Student: The target is phosphoglycerate mutase (2,3-diphosphoglycerate-dependent) from Rhodoblastus sp.

Target sequence: MTQPTGTAFSSTHKPLGLDDFTATRFWWVRHAPVREDGGCIYGQRDLPCDCSETHVFEALARVLPTDAVWVTSNLGRAKQTAAAIFAAGHSDAHLQPLAMAEFAEQHLGDWQGLNRAEFFRNVKPSPAGHWFNAPEERAPNGESFVDLIDRTRLGIDKLTALYAGRDVVVVAHGGTIRAAIGIALGIEPSRMMAFTTDNCSVTRLDVLQNAAESGWRVLMVNHQPWVGAQTETKLA

Starting minibinder: SKPTVVEVTLELEDGLVIVTFKFDDGSKKIVIVKVEPGDELEVDLDERVIRLNGKVVRTFNDVERRKKNPNNKSIVVKIR

Predicted complex (target, then binder):
């Protein structure tokens, strides 16, 4: 019996015994950090992100697949992050990413712009679930976390139908990526916020589908491709 | 027992048909199928399958299937 050697993981890896399933491979990237929010809740407020740490985007360009479908949310910070990865030398830099509103951060409605510290003094966080409100609770003139899950699922299903068998890079947000992980694992909305998704991290989730059924494989969560590479550079 | 389909909605959006099923237990399921002009899409409510040009491409319930019956209720749509 021959054992695989060398590469521990590949973007084209197919699970044994699932040859009749098509794998559509989602590479989720959380946008670069927002540095200037004034201490205020931002949700879908269209604040710019900080793409100045070029070594981060060079590392992203190296780890992310070539000949991929590129998608961002409709928010500027997601578009800026994709542009920074392209500027760092990714081979797909000739492409125009598709902007999809389905992947925007949770719209926090009338809570957007409120001072964060003052807001939390008036809210009773719950450590048993979504930490400052129930996942079903909608901000006035905004969304619930469940609304975000529903539109994230719709966006994933559209891309899976359109681009079956492809690598799909999606630059999105902390809420969106937690929802994508939760959808893949079939977990309750109240538990999805337990995952951490650092800025510029990569989460890889593959959907395996044939006519009769679909399932998920979780390959990476919150991977930070610049870690280690920067350490080697600094020691020089 | 399996819940009964009480409503089916088909929406065409840029090369996709979005099929929404509502069931009598209040649950909902969405199935999305890529289509091309000239395709024929069939939603077979008794077998709970979606066919594209006569071939099953998706299901919208569990794995248990009944043989196709001439009296099966189907919705057939030609993509233009």
């Amino acid at each position: 019996m021959t054992q695989p050697t060398g590469t521990a993981f590949s973007s084209t890896h197919k699970p044994l015994g699932l040859d009749d399933f098509t794998a559509t491979r989602f590479w989720w990237v959380r946008h670069a950090p927002v540095r200037e929010d004034g201490g205020c809740i931002y949700g879908q407020r269209d604040l710019p992100c900080d793409c100045s740490e070029t070594h981060v985007f060079e590392a992203l360009a190296r780890v992310l697949p070539t000949d991929a479908v590129w998608v961002t949310s409709n928010l500027g910070r997601a578009k800026q992050t994709a542009a920074a990865i392209f500027a760092a030398g990714h081979s797909d830099a000739h492409l125009q990413p598709l902007a999809m509103a389905e992947f925007a951060e949770q719209h926090l409605g009338d809570w957007q712009g409120l001072n964060r510290a003052e807001f939390f003094r008036n809210v009773k966080p719950s450590p048993a679930g979504h930490w400052f409100n129930a996942p079903e609770e909608r901000a006035p003139n905004g969304e619930s976390f469940v609304d975000l899950i529903d539109r994230t699922r719709l966006g994933i299903d559209k891309l899976t139908a359109l681009y079956a068998g492809r690598d799909v890079v999606v630059v999105a947000h902390g809420g969106t990526i937690r929802a994508a992980i939760g959808i893949a694992l079939g977990i309750e909305p109240s538990r999805m916020m337990a995952f951490t998704t650092d800025n510029c991290s990569v989460t890889r989730l593959d959907v395996l589908q044939n006519a009769a059924e679909s399932g998920w494989r979780v390959l990476m969560v919150n991977h930070q491709p610049w870690v280690g590479a920067q350490t080697e550079t600094k020691l020089a | 027992s399996k819940p009964t389909v009480v409503e089916v909605t088909l929406e065409l959006e840029d090369g996709l048909v979005i099929v929404t099923f509502k069931f009598d237990d209040g649950s909902k399921k969405i199935v999305i199928v890529k289509v091309e002009p000239g395709d024929e899409l069939e939603v077979d409510l008794d077998e709970r399958v979606i066919r594209l040009n006569g071939k099953v491409v998706r299901t919208f319930n569990d794995v248990e299937r009944r043989k196709k019956n001439p009296n099966n209720k189907s919705i057939v749509v030609k993509i233009r």

Tutor: All the structures and binding effects we discuss are computed predictions, not measurements.

Student: Is complex formation favoured or disfavoured by the binder mutation L16V?

Tutor: Neither; it is predicted to be about the same. Leu16, on the binder's second strand, rests against Lys158 and Leu162 of a target helix. The shorter valine reaches only Leu162, and binder Thr59 also loses a hydrogen bond to target Ala212, apparently at little cost. The starting design remains the template, our best so far.

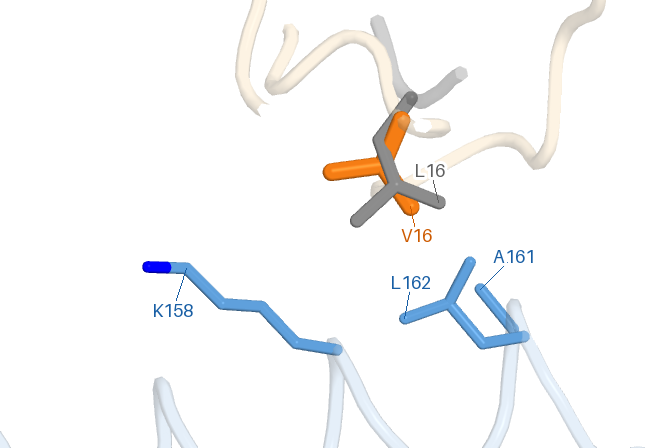
L16V is shown with the old side chain in gray, the new one in orange, and target Lys158, Ala161 and Leu162 in blue. Throughout, dashed lines are the polar contacts of just the one model drawn; the text counts only contacts that most of the models share.

Student: What is the expected outcome of T59I?

Tutor: Probably improved binding. On the binder's sixth strand, position 59 keeps its backbone hydrogen bond to target Ala211. Isoleucine gives up threonine's bond to the Ala212 backbone but packs against both alanines, so this target loop seems to suit a nonpolar partner. T59I enters the template.

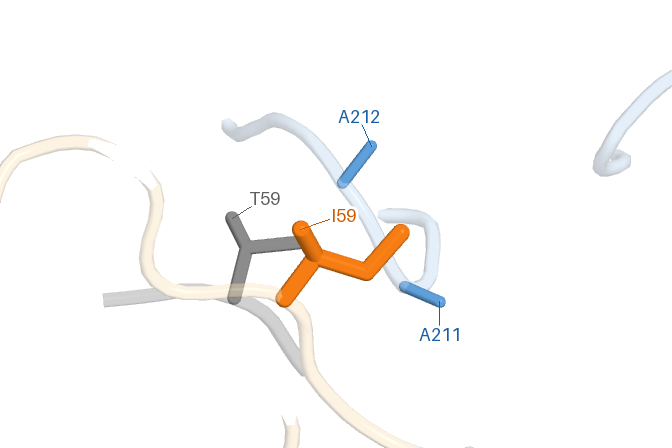
T59I is shown beside target Ala211 and Ala212.

Student: Do D14A, K34Y and I59L together favour binding or disfavour it?

Tutor: They strongly disfavour it in the prediction. Binder Ala14 loses aspartate's glancing contact with target Leu162, while Tyr34 still lies against that leucine but lacks lysine's hydrogen bond to its backbone. Binder Leu59 stops packing against target Ala211. Any of these losses could contribute, and the template stays.

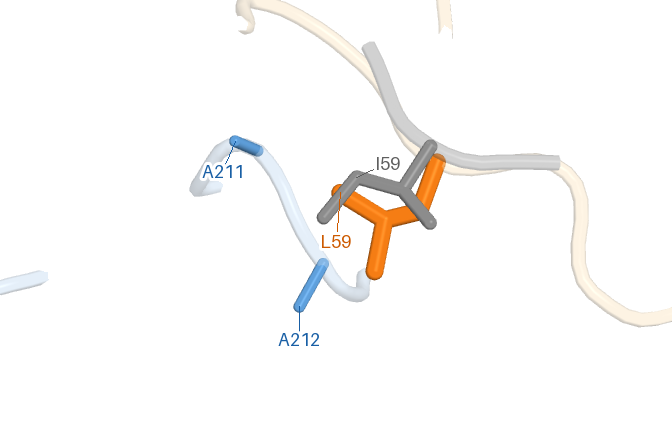
I59L is shown with target Ala211 and Ala212.

Student: Do D14P, L16V and I32V give the target a stronger partner than the template?

Tutor: Yes, a stronger one is predicted, and all three are kept. Pro14, in a binder loop, has no lasting target contact. Binder Val16 touches target Leu162 but gives up Lys158, while Val32, on the third strand, retains target Asp157, Lys158 and Ala161. Binder Ile18 newly meets target Leu154. Smaller side chains may let the sheet settle against the helix, though no single mutation can take the credit.

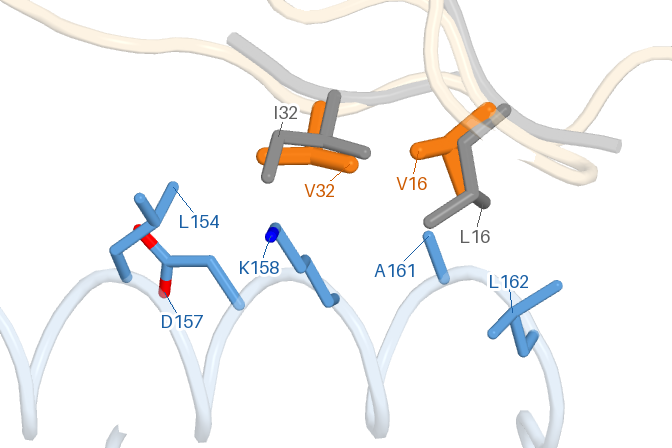
I32V and L16V are shown with target Leu154, Asp157, Lys158, Ala161 and Leu162.

Student: Do E13R and V16M weaken or strengthen binding?

Tutor: They greatly weaken predicted binding, so neither is kept. Glu13, on the binder's first strand, forms a salt bridge with target Lys158, and arginine puts a positive charge there instead. That repulsion plausibly dominates, although binder Met16, which adds packing against Lys158, could share the blame.

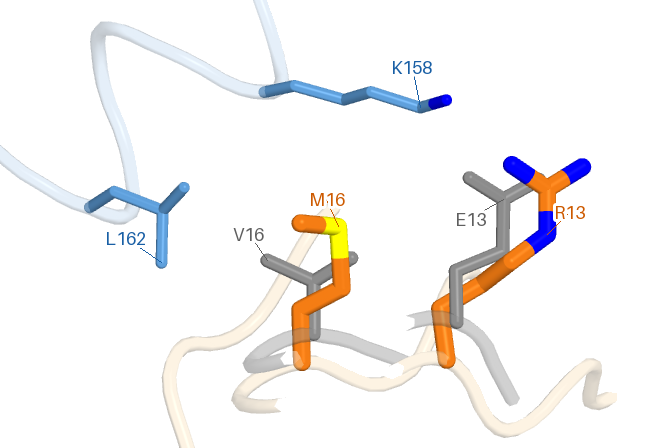
V16M and E13R are shown near target Lys158 and Leu162.

Student: Should I worry about R58S, or welcome it?

Tutor: Binding is predicted to worsen, so the template keeps Arg58. This binder residue only grazes target Gln209 and Ala211, and serine grazes Ala211 alone. Such faint contacts don't fully explain the drop.

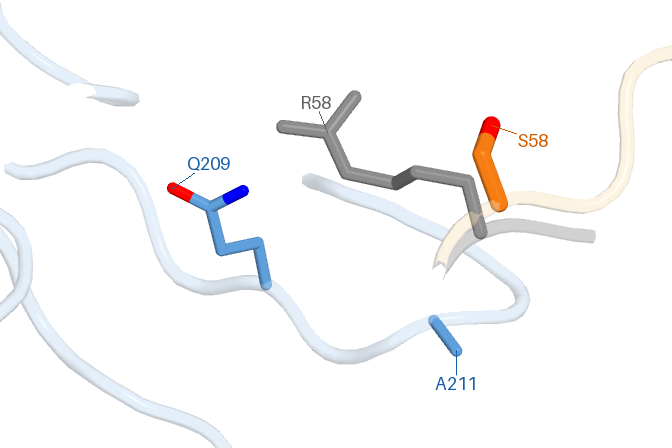
R58S is shown beside target Gln209 and Ala211.

Student: Is complex formation favoured or disfavoured by R58V, I59T and K78L?

Tutor: Disfavoured, in the model, and the step is dropped. Binder Val58 loses the light touch on target Gln209, and binder Thr59 no longer packs against target Ala211. Both fit the earlier single mutations at these positions. Binder residue 78 has no stable target contact in either form.

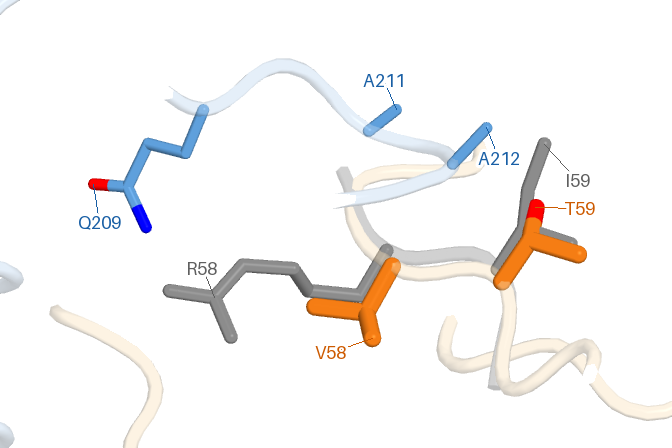
I59T and R58V are shown with target Gln209, Ala211 and Ala212.

Student: What outcome is expected from N61K?

Tutor: Probably unchanged binding. Asn61, in a binder loop, makes no consistent target contact, and lysine merely brushes target Ala212, seemingly too lightly to matter. The template stands.

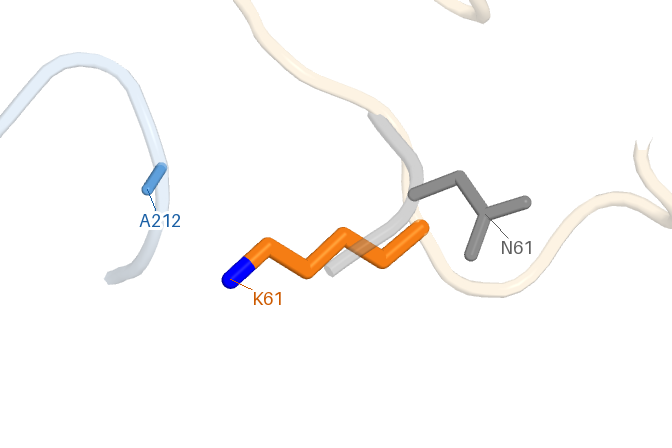
N61K is shown near target Ala212.

Student: Do P3K and E11K favour binding or disfavour it?

Tutor: Neither, the prediction suggests. These binder positions, in a loop and the first strand, don't engage the target before or after, which may be why the added positive charge is tolerated. They aren't carried forward.

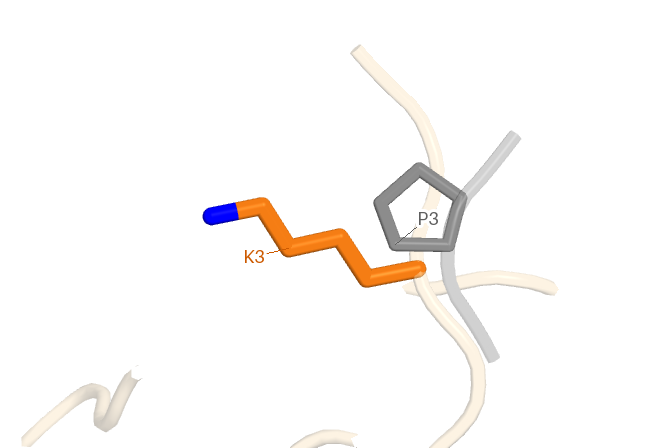
P3K is shown with no target residue close enough to draw.

Student: Would I18R with V32L make a stronger partner than the template?

Tutor: No, a far weaker one is predicted, and both are discarded. Binder Ile18 packs against target Leu154, whereas arginine loses that hydrophobic contact and brings a like charge near target Lys158. Binder Leu32 keeps target Asp157 and Lys158 but loses Ala161. Repulsion and poorer packing may both contribute.

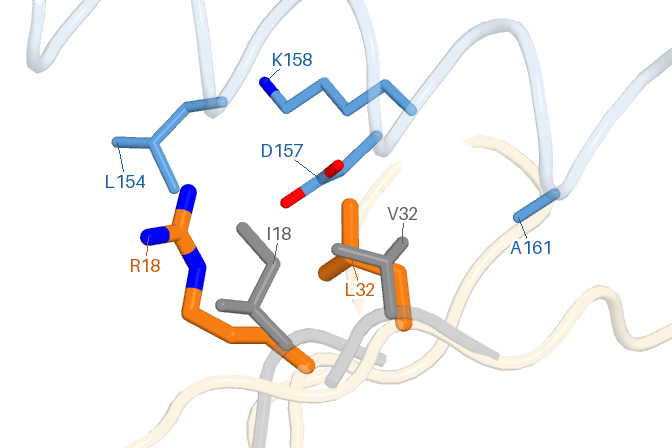
V32L and I18R are shown with target Leu154, Asp157, Lys158 and Ala161.

Student: Do V32E, K34Y and R58L weaken or strengthen binding?

Tutor: They sharply weaken modelled binding, leaving the template as it is. The variant can't be placed reliably on the target, so its contacts are unknown. One possibility is that glutamate is poorly tolerated where binder Val32 packed beside the target's negative Asp157, but the other mutations may matter too.

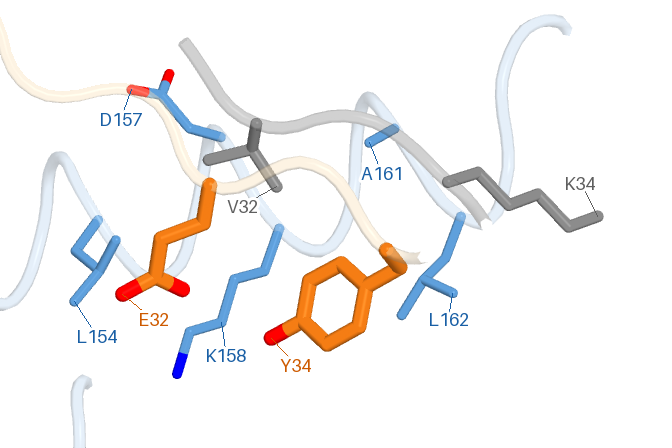
V32E and K34Y, laid onto the earlier design's pose, are shown with target Leu154, Asp157, Lys158, Ala161 and Leu162.

Student: Should I welcome E13A, R58K and I59L, or worry about them?

Tutor: Binding is predicted to be much worse, so none is kept. Binder Ala13 can't form the salt bridge to target Lys158, and binder Leu59 loses packing against target Ala211. Binder Lys58 only skims target Gln209, Asn210 and Ala211. The result suggests that losing the bridge may hurt even without a charge reversal, though this step doesn't isolate that.

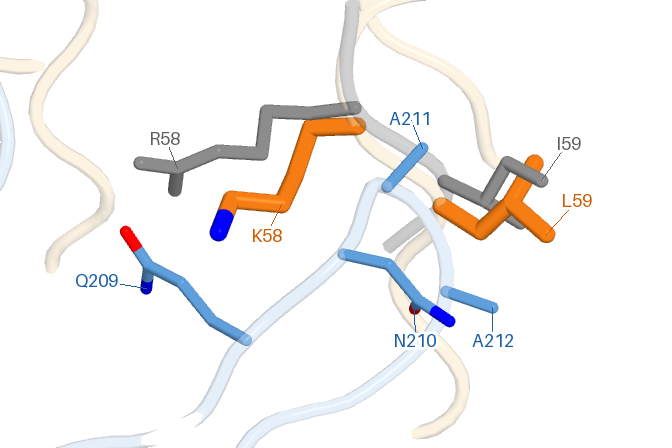
I59L and R58K are shown beside target Gln209, Asn210, Ala211 and Ala212.

Student: Is complex formation favoured or disfavoured by K34R, R58Q and I59M?

Tutor: Disfavoured, as computed, so the template holds. Binder Arg34 keeps lysine's packing and adds a hydrogen bond to the backbone of target Leu162. However, binder Gln58 no longer brushes target Gln209, and binder Met59 packs against target Ala212 alone. The extra bond apparently doesn't compensate.

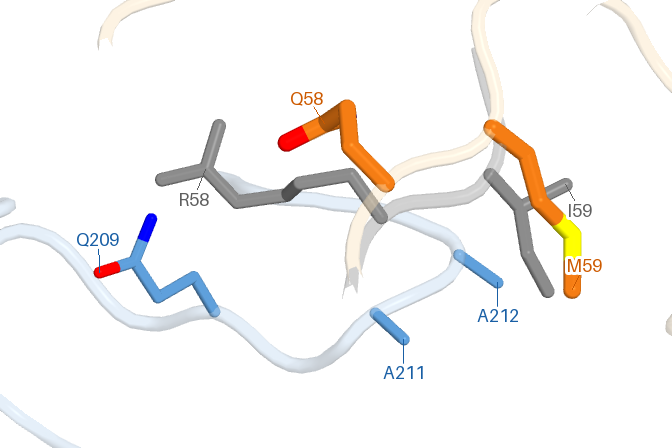
I59M and R58Q are shown with target Gln209, Ala211 and Ala212.

Student: What is the expected outcome of E13K with V33F?

Tutor: Probably greatly diminished binding, and both are dropped. Binder Lys13 loses the bridge to target Lys158 and finds no stable replacement. Binder residue 33 only grazes target Ala161 either way. The lost bridge is the likelier cause, although phenylalanine's bulk could contribute.

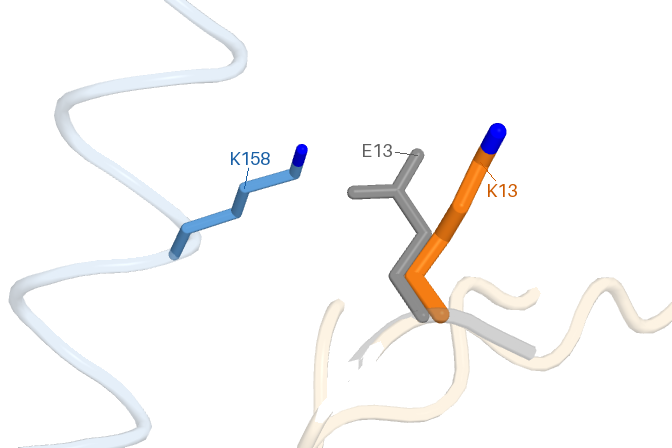
E13K is shown near target Lys158.

Student: Do K34Q and I59V favour binding or disfavour it?

Tutor: They are predicted to disfavour it, and the template stays. Binder Gln34 keeps target Ala161 but loses Leu162. Binder Val59 retains the backbone bond to target Ala211 but packs only against Ala212. Valine branches like isoleucine but is a carbon shorter, so reach may matter as well as shape.

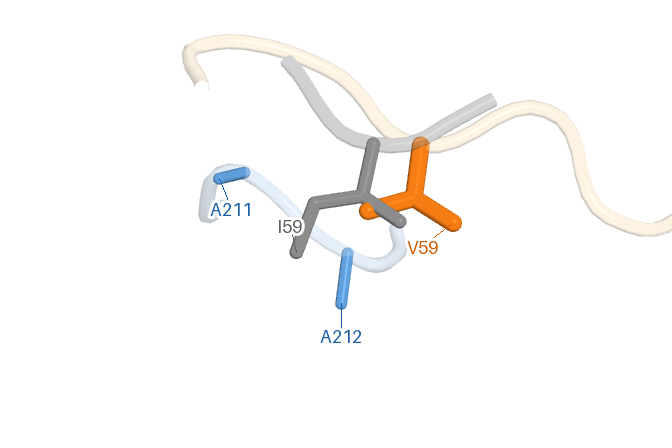
I59V is shown beside target Ala211 and Ala212.

Student: Do F23L and L52V give the target a stronger partner than the template?

Tutor: Yes, a stronger one is predicted, and both join the template. These positions, on the binder's second and fifth strands, have no persistent target contact before or after. The contacts don't explain the gain, and an adjustment within the binder's fold is only a guess.

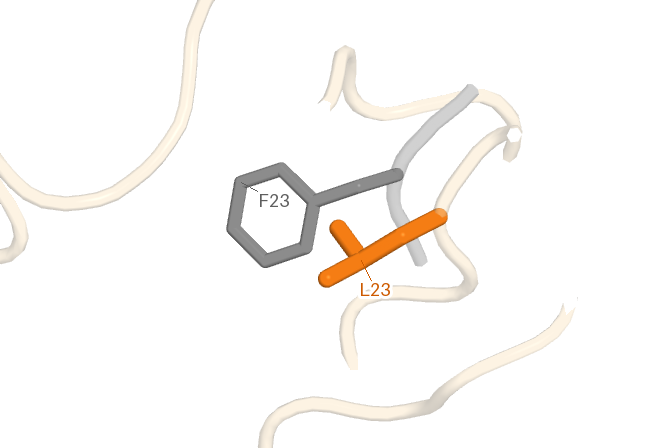
F23L is shown with no target residue near enough to draw.

Student: Do F60L, N61K and K73R weaken or strengthen binding?

Tutor: Neither; predicted binding is about steady, so the template is unchanged. All three lie in binder loops. Lys61 now rests against target Ala212 without evident benefit, while positions 60 and 73 still don't engage the target.

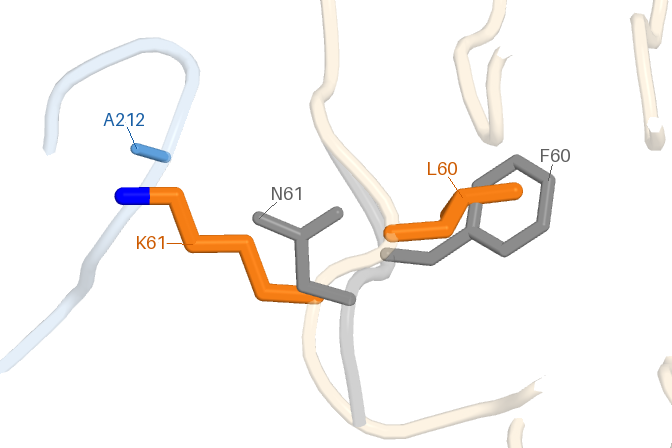
N61K and F60L are shown with target Ala212.

Student: Which design is best overall?

Tutor: The one carrying D14P, L16V, F23L, I32V, L52V and T59I. Its predicted binding is far better than the starting design's, and its interface is modelled with confidence.

Final sequence: SKPTVVEVTLELEPGVVIVTFKLDDGSKKIVVVKVEPGDELEVDLDERVIRVNGKVVRIFNDVERRKKNPNNKSIVVKIR

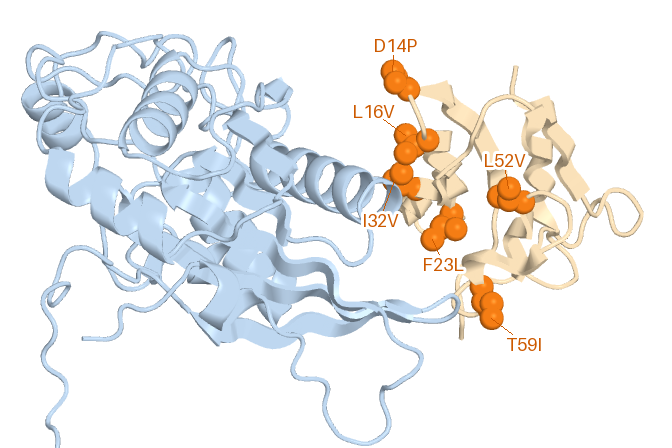
The whole final complex is shown with the target in pale blue, the binder in pale orange, and side chains that differ from the start as orange spheres.

Student: What does this target want from a binder?

Tutor: Along the target helix, the predictions favour nonpolar side chains beside a salt bridge. Binder Val16 meets target Leu162, binder Ile18 meets target Leu154, and binder Val32 lies against target Asp157 and Lys158. Binder Lys34 packs against target Ala161. Binder Glu13 supplies the negative charge for target Lys158, despite sitting near target Glu102.

At the target loop, they favour a backbone hydrogen bond from binder position 59 to Ala211, with isoleucine as the only side chain tried there that packs against both Ala211 and Ala212. They also favour keeping binder Arg58, and Leu23 with Val52, for reasons the contacts leave unclear.

They argue against replacing binder Glu13 or Ile59, placing positive charge near target Lys158, and putting leucine or glutamate at binder position 32. Most of those warnings come from combined mutations, so the blame on any one residue remains an inference.